# Fitting a nanobody to a collagen VII domain

The surface covered by this nanobody is a patch of strands and neighbouring loops on a fibronectin type-III domain of the human collagen alpha-1(VII) chain. It mixes leucine and valine with polar and charged side chains.

Target sequence: ALGTLHVVQRGEHSLRLRWEPVPRAQGFLLHWQPEGGQEQSRVLGPELSSYHLDGLEPATQYRVRLSVLGPAGEGPSAEVTARTESPRV

Starting nanobody: EVQLVESGGGLVQPGRSLTLSCAASGFTLSNYLTGWYRQAPGKQRELVAAIHDTHIYYADSVKGRFTISRDNAKNSIYLQMNSLRPEDTALYYCARLPSRYRGNEFVWGQGTQVTVSS

The predicted pose of the binder on its target:
Amino acid sequence: ALGTLHVVQRGEHSLRLRWEPVPRAQGFLLHWQPEGGQEQSRVLGPELSSYHLDGLEPATQYRVRLSVLGPAGEGPSAEVTARTESPRV
Amino acid sequence: EVQLVESGGGLVQPGRSLTLSCAASGFTLSNYLTGWYRQAPGKQRELVAAIHDTHIYYADSVKGRFTISRDNAKNSIYLQMNSLRPEDTALYYCARLPSRYRGNEFVWGQGTQVTVSS
Repeated sequence: ALGTLHVVQRGEHSLRLRWEPVPRAQGFLLHWQPEGGQEQSRVLGPELSSYHLDGLEPATQYRVRLSVLGPAGEGPSAEVTARTESPRV
Repeated sequence: EVQLVESGGGLVQPGRSLTLSCAASGFTLSNYLTGWYRQAPGKQRELVAAIHDTHIYYADSVKGRFTISRDNAKNSIYLQMNSLRPEDTALYYCARLPSRYRGNEFVWGQGTQVTVSS
């Protein structure tokens, strides 16, 4: 089963994500969506338990969802909301 | 009706190449994460390659040998398989992966058989 999805570091254009390893995963489906914007997605390798999500807008709240992929399709998911850092003044 | 139709499978000798095609209907393929799975006899189905926008994923077992591509005008994705090995023998499925905002279930094709044997 998939545990909690954590944001362990926030940058101006990035979020660093972490989760407990999932030994039987065949991959992960990562979704992220800025407030008021369109969902984007990416497949991640099954060996990962962390990910540097970049290319994000600064000072923007994102909803991030990670789902386990298995032989029958999509398995359990976890979600977190986090805001990217503001640009330096 | 949402459908995915695979073609291009066949019997080939080791070391040869094949191109698989997957035509989508009933939805715009470029709006979804899509890709290829395969299932060898007696094995579980496994993800081979996936594409969305400019991001491409390959399973380690096929990196450097397989290339996924998309043609938006034809609403199709392709899998170029080079340097084929007997362990690549499988039923290959095209898939549309879930999206919370456009459709949250997998859509599968019926599969096209690839057999690599001398």

All structures and binding effects here are computed, not measured. Each round mutates the baseline, the best design so far. Numbering is sequential along each chain, with no antibody scheme, and residues belong to the binder unless marked as the target's. CDR1, CDR2 and CDR3 are the nanobody's variable loops.

Round 1. Problem: Does predicted binding get worse or better with H55→Q in CDR2? Solution: Most likely neither. Both histidine and glutamine lie against target R42 and hydrogen-bond to it, so the amide seems able to stand in for the ring. The baseline keeps H55.

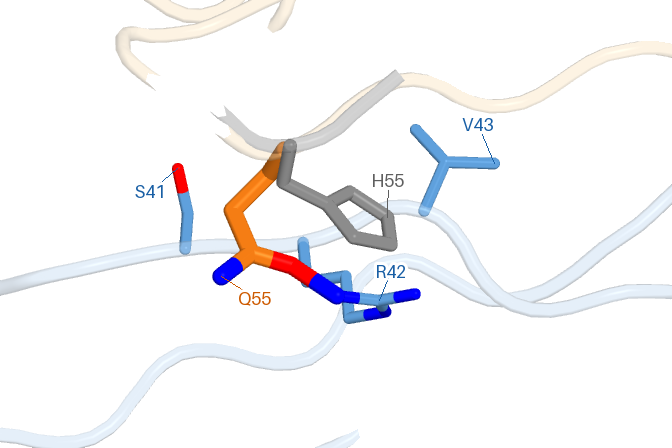
H55→Q beside target S41, R42 and V43, with the old side chain gray, the new one orange and target residues blue. Throughout, dashed lines are the polar contacts of just the one model drawn; only those that persist from model to model count as bonds in the text.

Round 2. Problem: How does H52→Y in CDR2 look for binding? Solution: Poor; predicted binding deteriorates sharply. H52 only grazes target S41. The variant cannot be placed reliably, so it is only a guess that the larger, rigid ring lacks room.

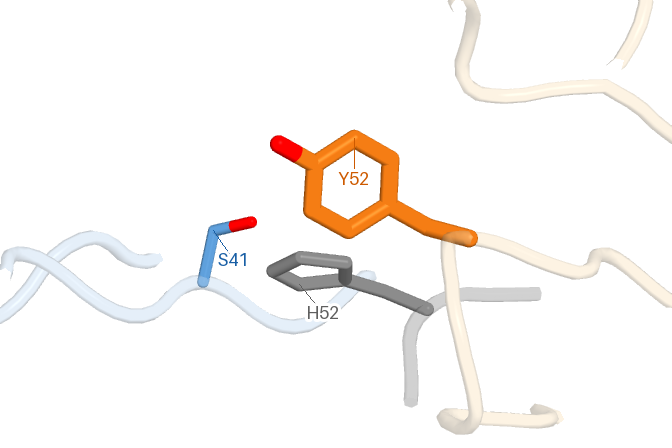
H52→Y beside target S41.

Round 3. Problem: The H55→T variant and the baseline bind about equally. True or false? Solution: False; the variant is predicted to bind worse. Its position on the target is uncertain, but threonine may be too short to reach target R42 as histidine and glutamine do.

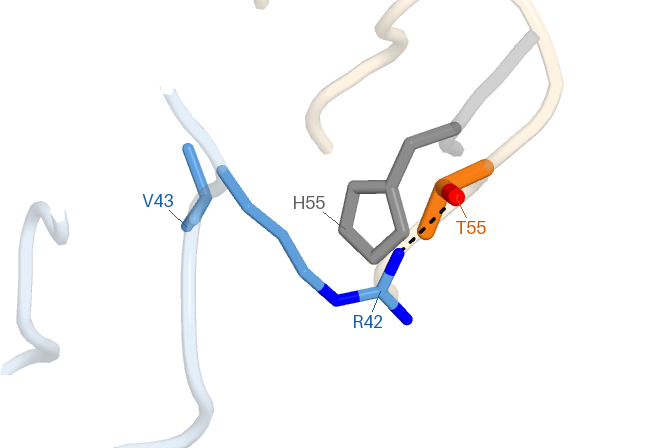
H55→T with target R42 and V43.

Round 4. Problem: With A50→W in CDR2 and S99→K in CDR3, is the binder tighter or looser than the baseline? Solution: Much looser, by prediction. A50 rests on target V43, and S99 hydrogen-bonds to target E39. No dependable arrangement emerges for the variant; either larger side chain could crowd its site.

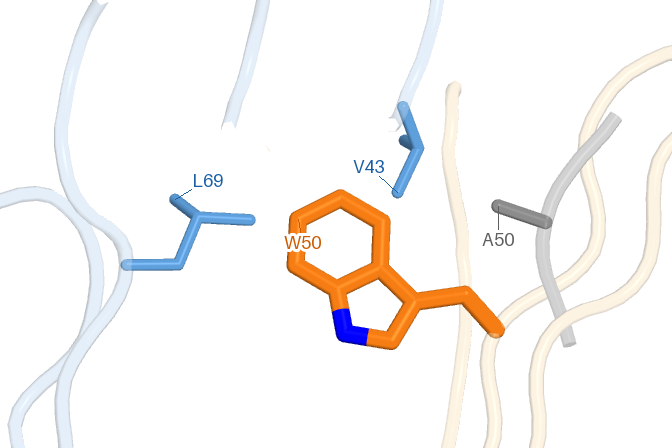
A50→W near target V43 and L69.

Round 5. Problem: Does pairing L97→D with Y101→W in CDR3 favour or disfavour binding? Solution: It disfavours modelled binding. L97 skims target L29, V43 and L69, while Y101 meets target Q33 and E39, hydrogen-bonding to the former. The new contacts are unresolved, though a carboxylate among hydrophobic residues is a plausible cost.

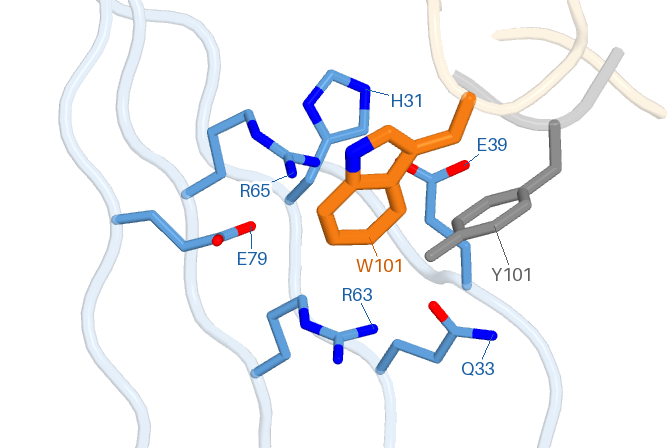
Y101→W, overlaid on the earlier pose, with target H31, Q33, E39, R63, R65 and E79.

Round 6. Problem: Does the variant with Y57→S in CDR2 and Y101→H lose affinity? Solution: Yes, predicted affinity is lost. Y57 lies against target V43 and G45, which little serine would probably cover less well. With two mutations and no trustworthy placement, the cause stays open.

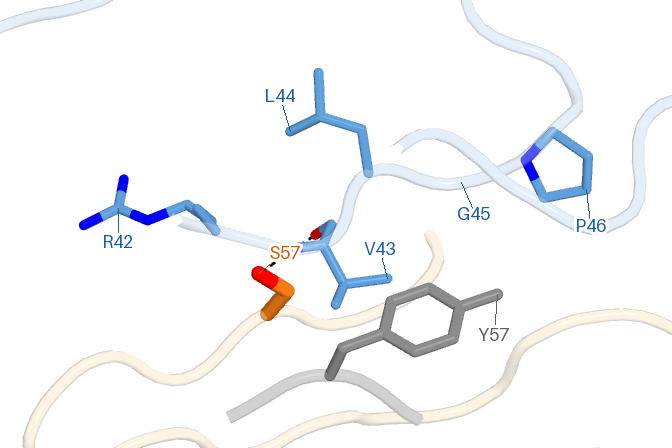
Y57→S beside target R42 through P46.

Round 7. Problem: Does binding get worse or better with Y57→K and Y101→V? Solution: Far worse, the prediction says. Lysine removes the ring from target V43 and G45, and valine's side chain cannot hydrogen-bond to target Q33. Either loss may matter, but the modelled complex is too uncertain to tell.

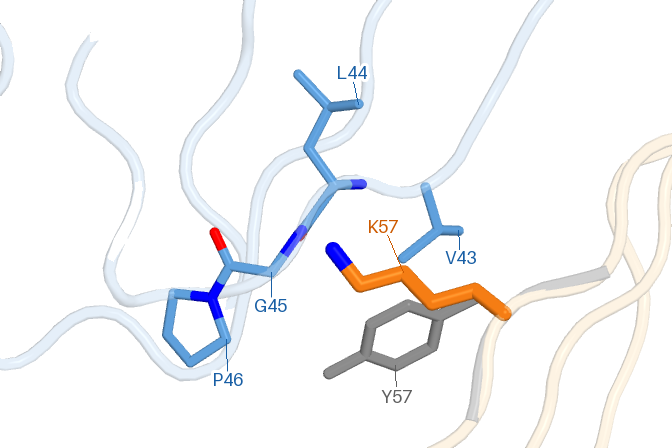
Y57→K, overlaid on the earlier pose, with target V43 through P46.

Round 8. Problem: How do L33→D in CDR1 and P98→H in CDR3 look for binding? Solution: Unremarkable, with computed binding about unchanged. L33 touches target S41, R42 and V43, whereas D33 touches target L29 and hydrogen-bonds to target S41. H98 gives up proline's packing on target L29 and E74, but still bonds to target H31 and now rests against it. Y57 gains target P46, while S99 and Y101 lose hydrogen bonds. Gains and losses may cancel, and the baseline stays.

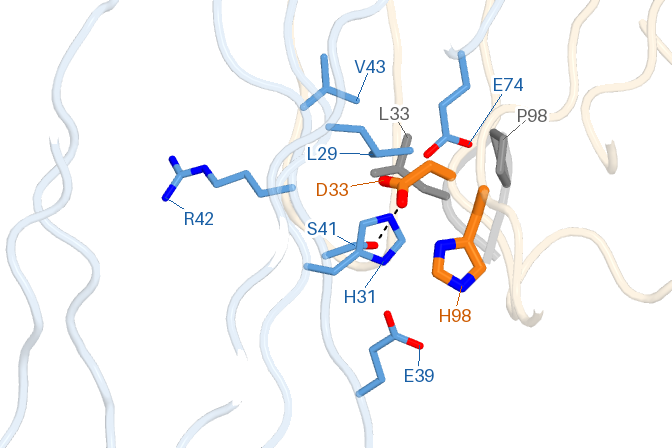
P98→H and L33→D with target L29, H31, E39, S41, R42, V43 and E74.

Round 9. Problem: Y57→R, with R102→K in CDR3, leaves binding about equal to the baseline's. True or false? Solution: False; expected binding is worse. R102 hardly reaches target Q38, so losing Y57's ring over target V43 and G45 is the likelier cause, though no reliable structure confirms it.

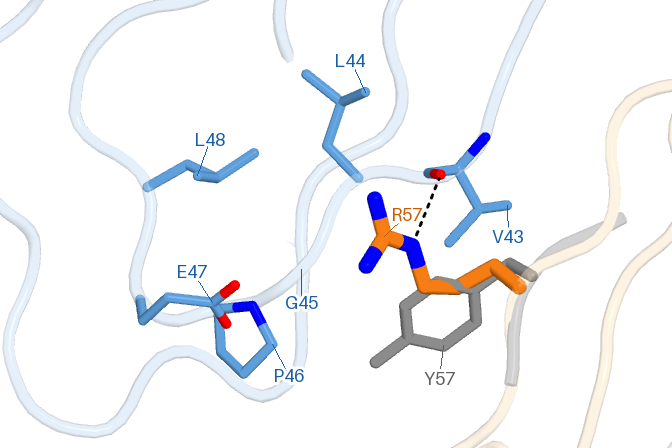
Y57→R beside target V43 through L48.

Round 10. Problem: Do Y57→N and Y101→D make a tighter or a looser binder? Solution: Looser, as modelled. Both rings disappear, and aspartate may repel target E39, which Y101 touches. Where this variant sits is unclear.

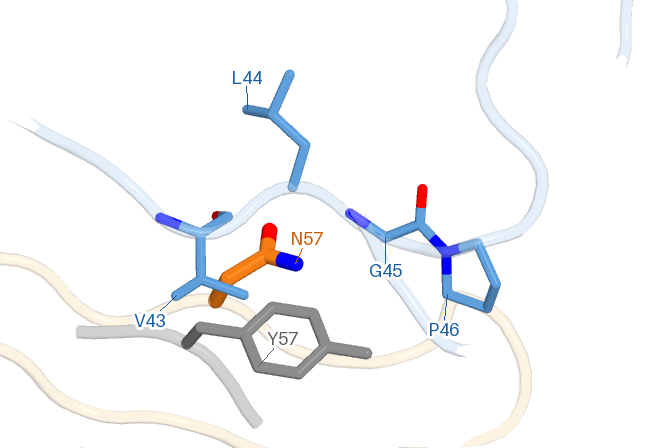
Y57→N beside target V43 through P46.

Round 11. Problem: Do Y101→R and F106→Y in CDR3 favour or disfavour binding? Solution: They strongly disfavour predicted binding. F106 nestles against target L69, G73 and E74, where an added hydroxyl might fit badly, and Y101's bond to target Q33 may also go. The variant has no settled placement to distinguish these ideas.

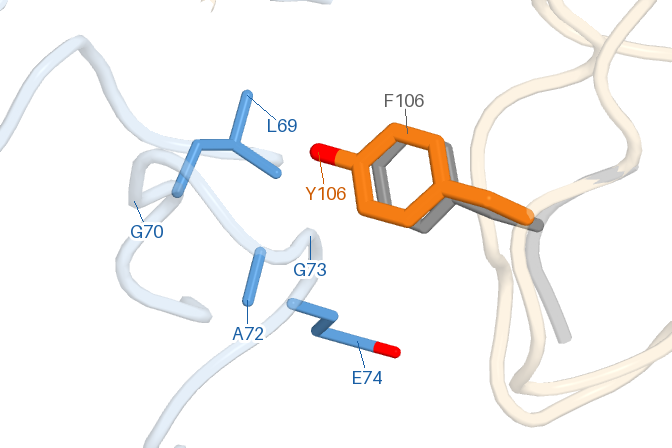
F106→Y, overlaid on the earlier pose, with target L69, G70, A72, G73 and E74.

Round 12. Problem: Does the L33→V variant lose affinity? Solution: No, it gains a great deal of predicted affinity. Leucine touches target S41, R42 and V43; valine keeps only the first. However, framework L47 gains a backbone hydrogen bond to target Q26, and L97 settles against target L29. The shorter side chain may let the whole nanobody seat better. This variant becomes the baseline.

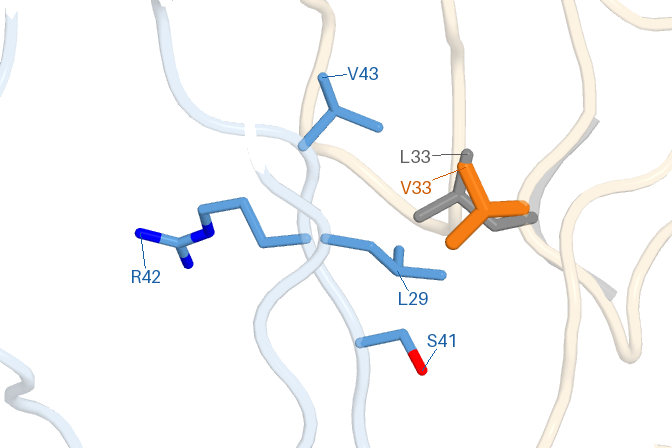
L33→V with target L29, S41, R42 and V43.

Round 13. Problem: Does predicted binding get worse or better with R100→Y and Y101→R in CDR3? Solution: Better, most likely. R100 holds a positive charge close to target R65. Tyrosine removes that charge, retains packing against target H31 and R65, and adds hydrogen bonds to target S67 and E74. Position 101 keeps its packing and backbone bond to target E39. The contacts point to Y100, although it is not tested alone. Both mutations join the baseline.

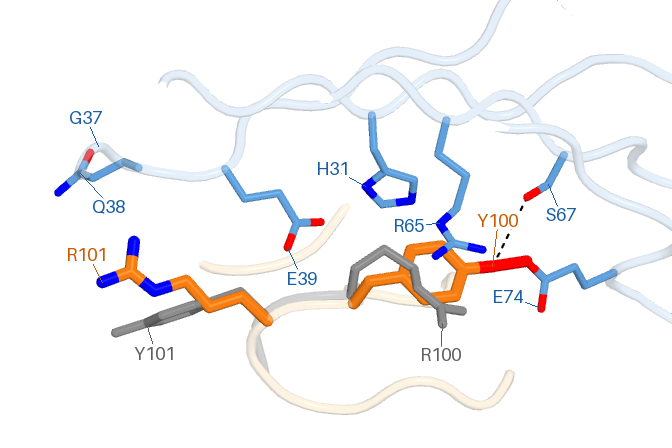
R100→Y and Y101→R with target H31, G37, Q38, E39, R65, S67 and E74.

Round 14. Problem: How do V33→D and H52→D look for binding? Solution: Poor; computed binding deteriorates. D33 hydrogen-bonds to target S41 and the backbone of target R42, and D52 forms a salt bridge with that arginine. Yet position 33 leaves target L29, and L97 leaves target L69. The new bonds may not repay the lost packing and the cost of stripping water from two charges.

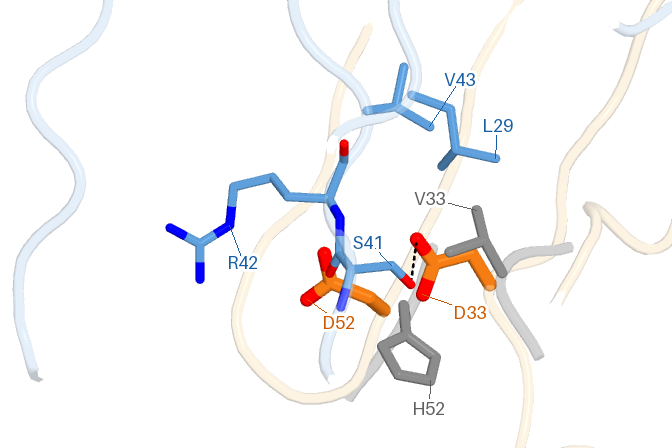
V33→D and H52→D with target L29, S41, R42 and V43.

Round 15. Problem: The variant with P98→A and Y100→K binds about as well as the baseline. True or false? Solution: False; it is predicted to bind far worse. A98 retains target L29 but loses target E74 and the backbone bond to target H31. K100 merely brushes target E39, giving up tyrosine's packing and hydrogen bonds. V33 also leaves target S41, and framework R45 loses its bond to target P71. Either mutation could be responsible.

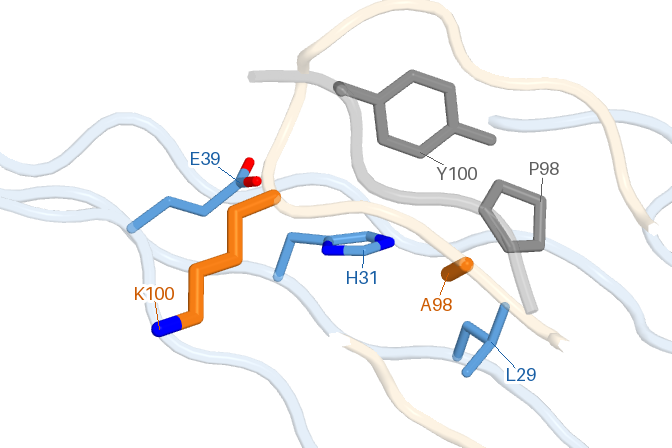
Y100→K and P98→A, the old binder overlaid on the new pose, with target L29, H31 and E39.

Round 16. Problem: Do H52→R and L97→F make a tighter or a looser binder? Solution: Tighter, by prediction. Where histidine scarcely reaches target S41, arginine hydrogen-bonds to it and to the backbone of target E39. F97 keeps leucine's contacts with target L29 and L69 and adds target V43, plausibly filling that hydrophobic patch. V33 also gains packing on target R42, and L47 on target Q26. Both mutations are kept, their separate shares unknown.

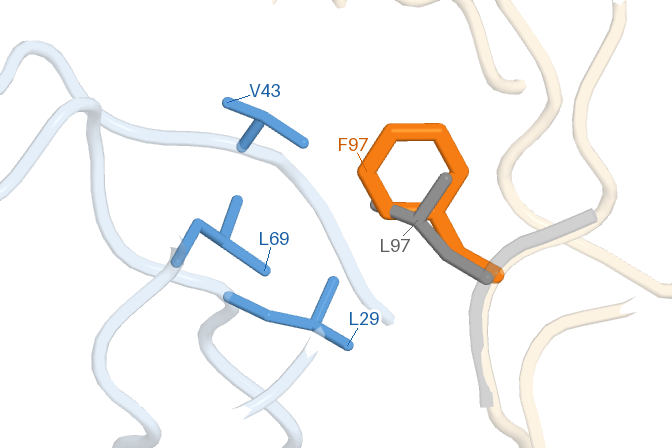
L97→F with target L29, V43 and L69.

The best design overall combines L33→V, H52→R, L97→F, R100→Y and Y101→R. Its interface is confidently modelled, and its predicted binding is far better than the starting nanobody's.

Final sequence: EVQLVESGGGLVQPGRSLTLSCAASGFTLSNYVTGWYRQAPGKQRELVAAIRDTHIYYADSVKGRFTISRDNAKNSIYLQMNSLRPEDTALYYCARFPSYRRGNEFVWGQGTQVTVSS

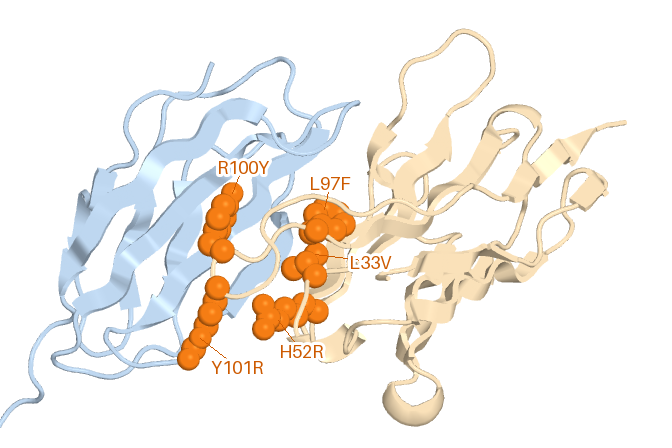
The final complex, target pale blue and binder pale orange, with side chains that differ from the start as orange spheres.

What, then, does this target want? The predictions favour compact valine at 33, the only gain traced to a single mutation. They favour rings over the hydrophobic surface: F97 across target L29, V43 and L69, with Y57, P98 and F106 adding cover. Polar partners complete the interface: Y100 for target R65, S67 and E74; R52, S99 and R101 around target E39; and histidine or glutamine at 55 for target R42. Framework Q44, R45 and L47 hold the patch at target Q26 and P71.

The predictions argue directly against tyrosine at 52 and threonine at 55. Paired mutations suggest, less firmly, avoiding bulk at 50, negative charge at 97, positive charge at 100, replacements for Y57 or F106, and extra polar bonds that come at the expense of hydrophobic packing.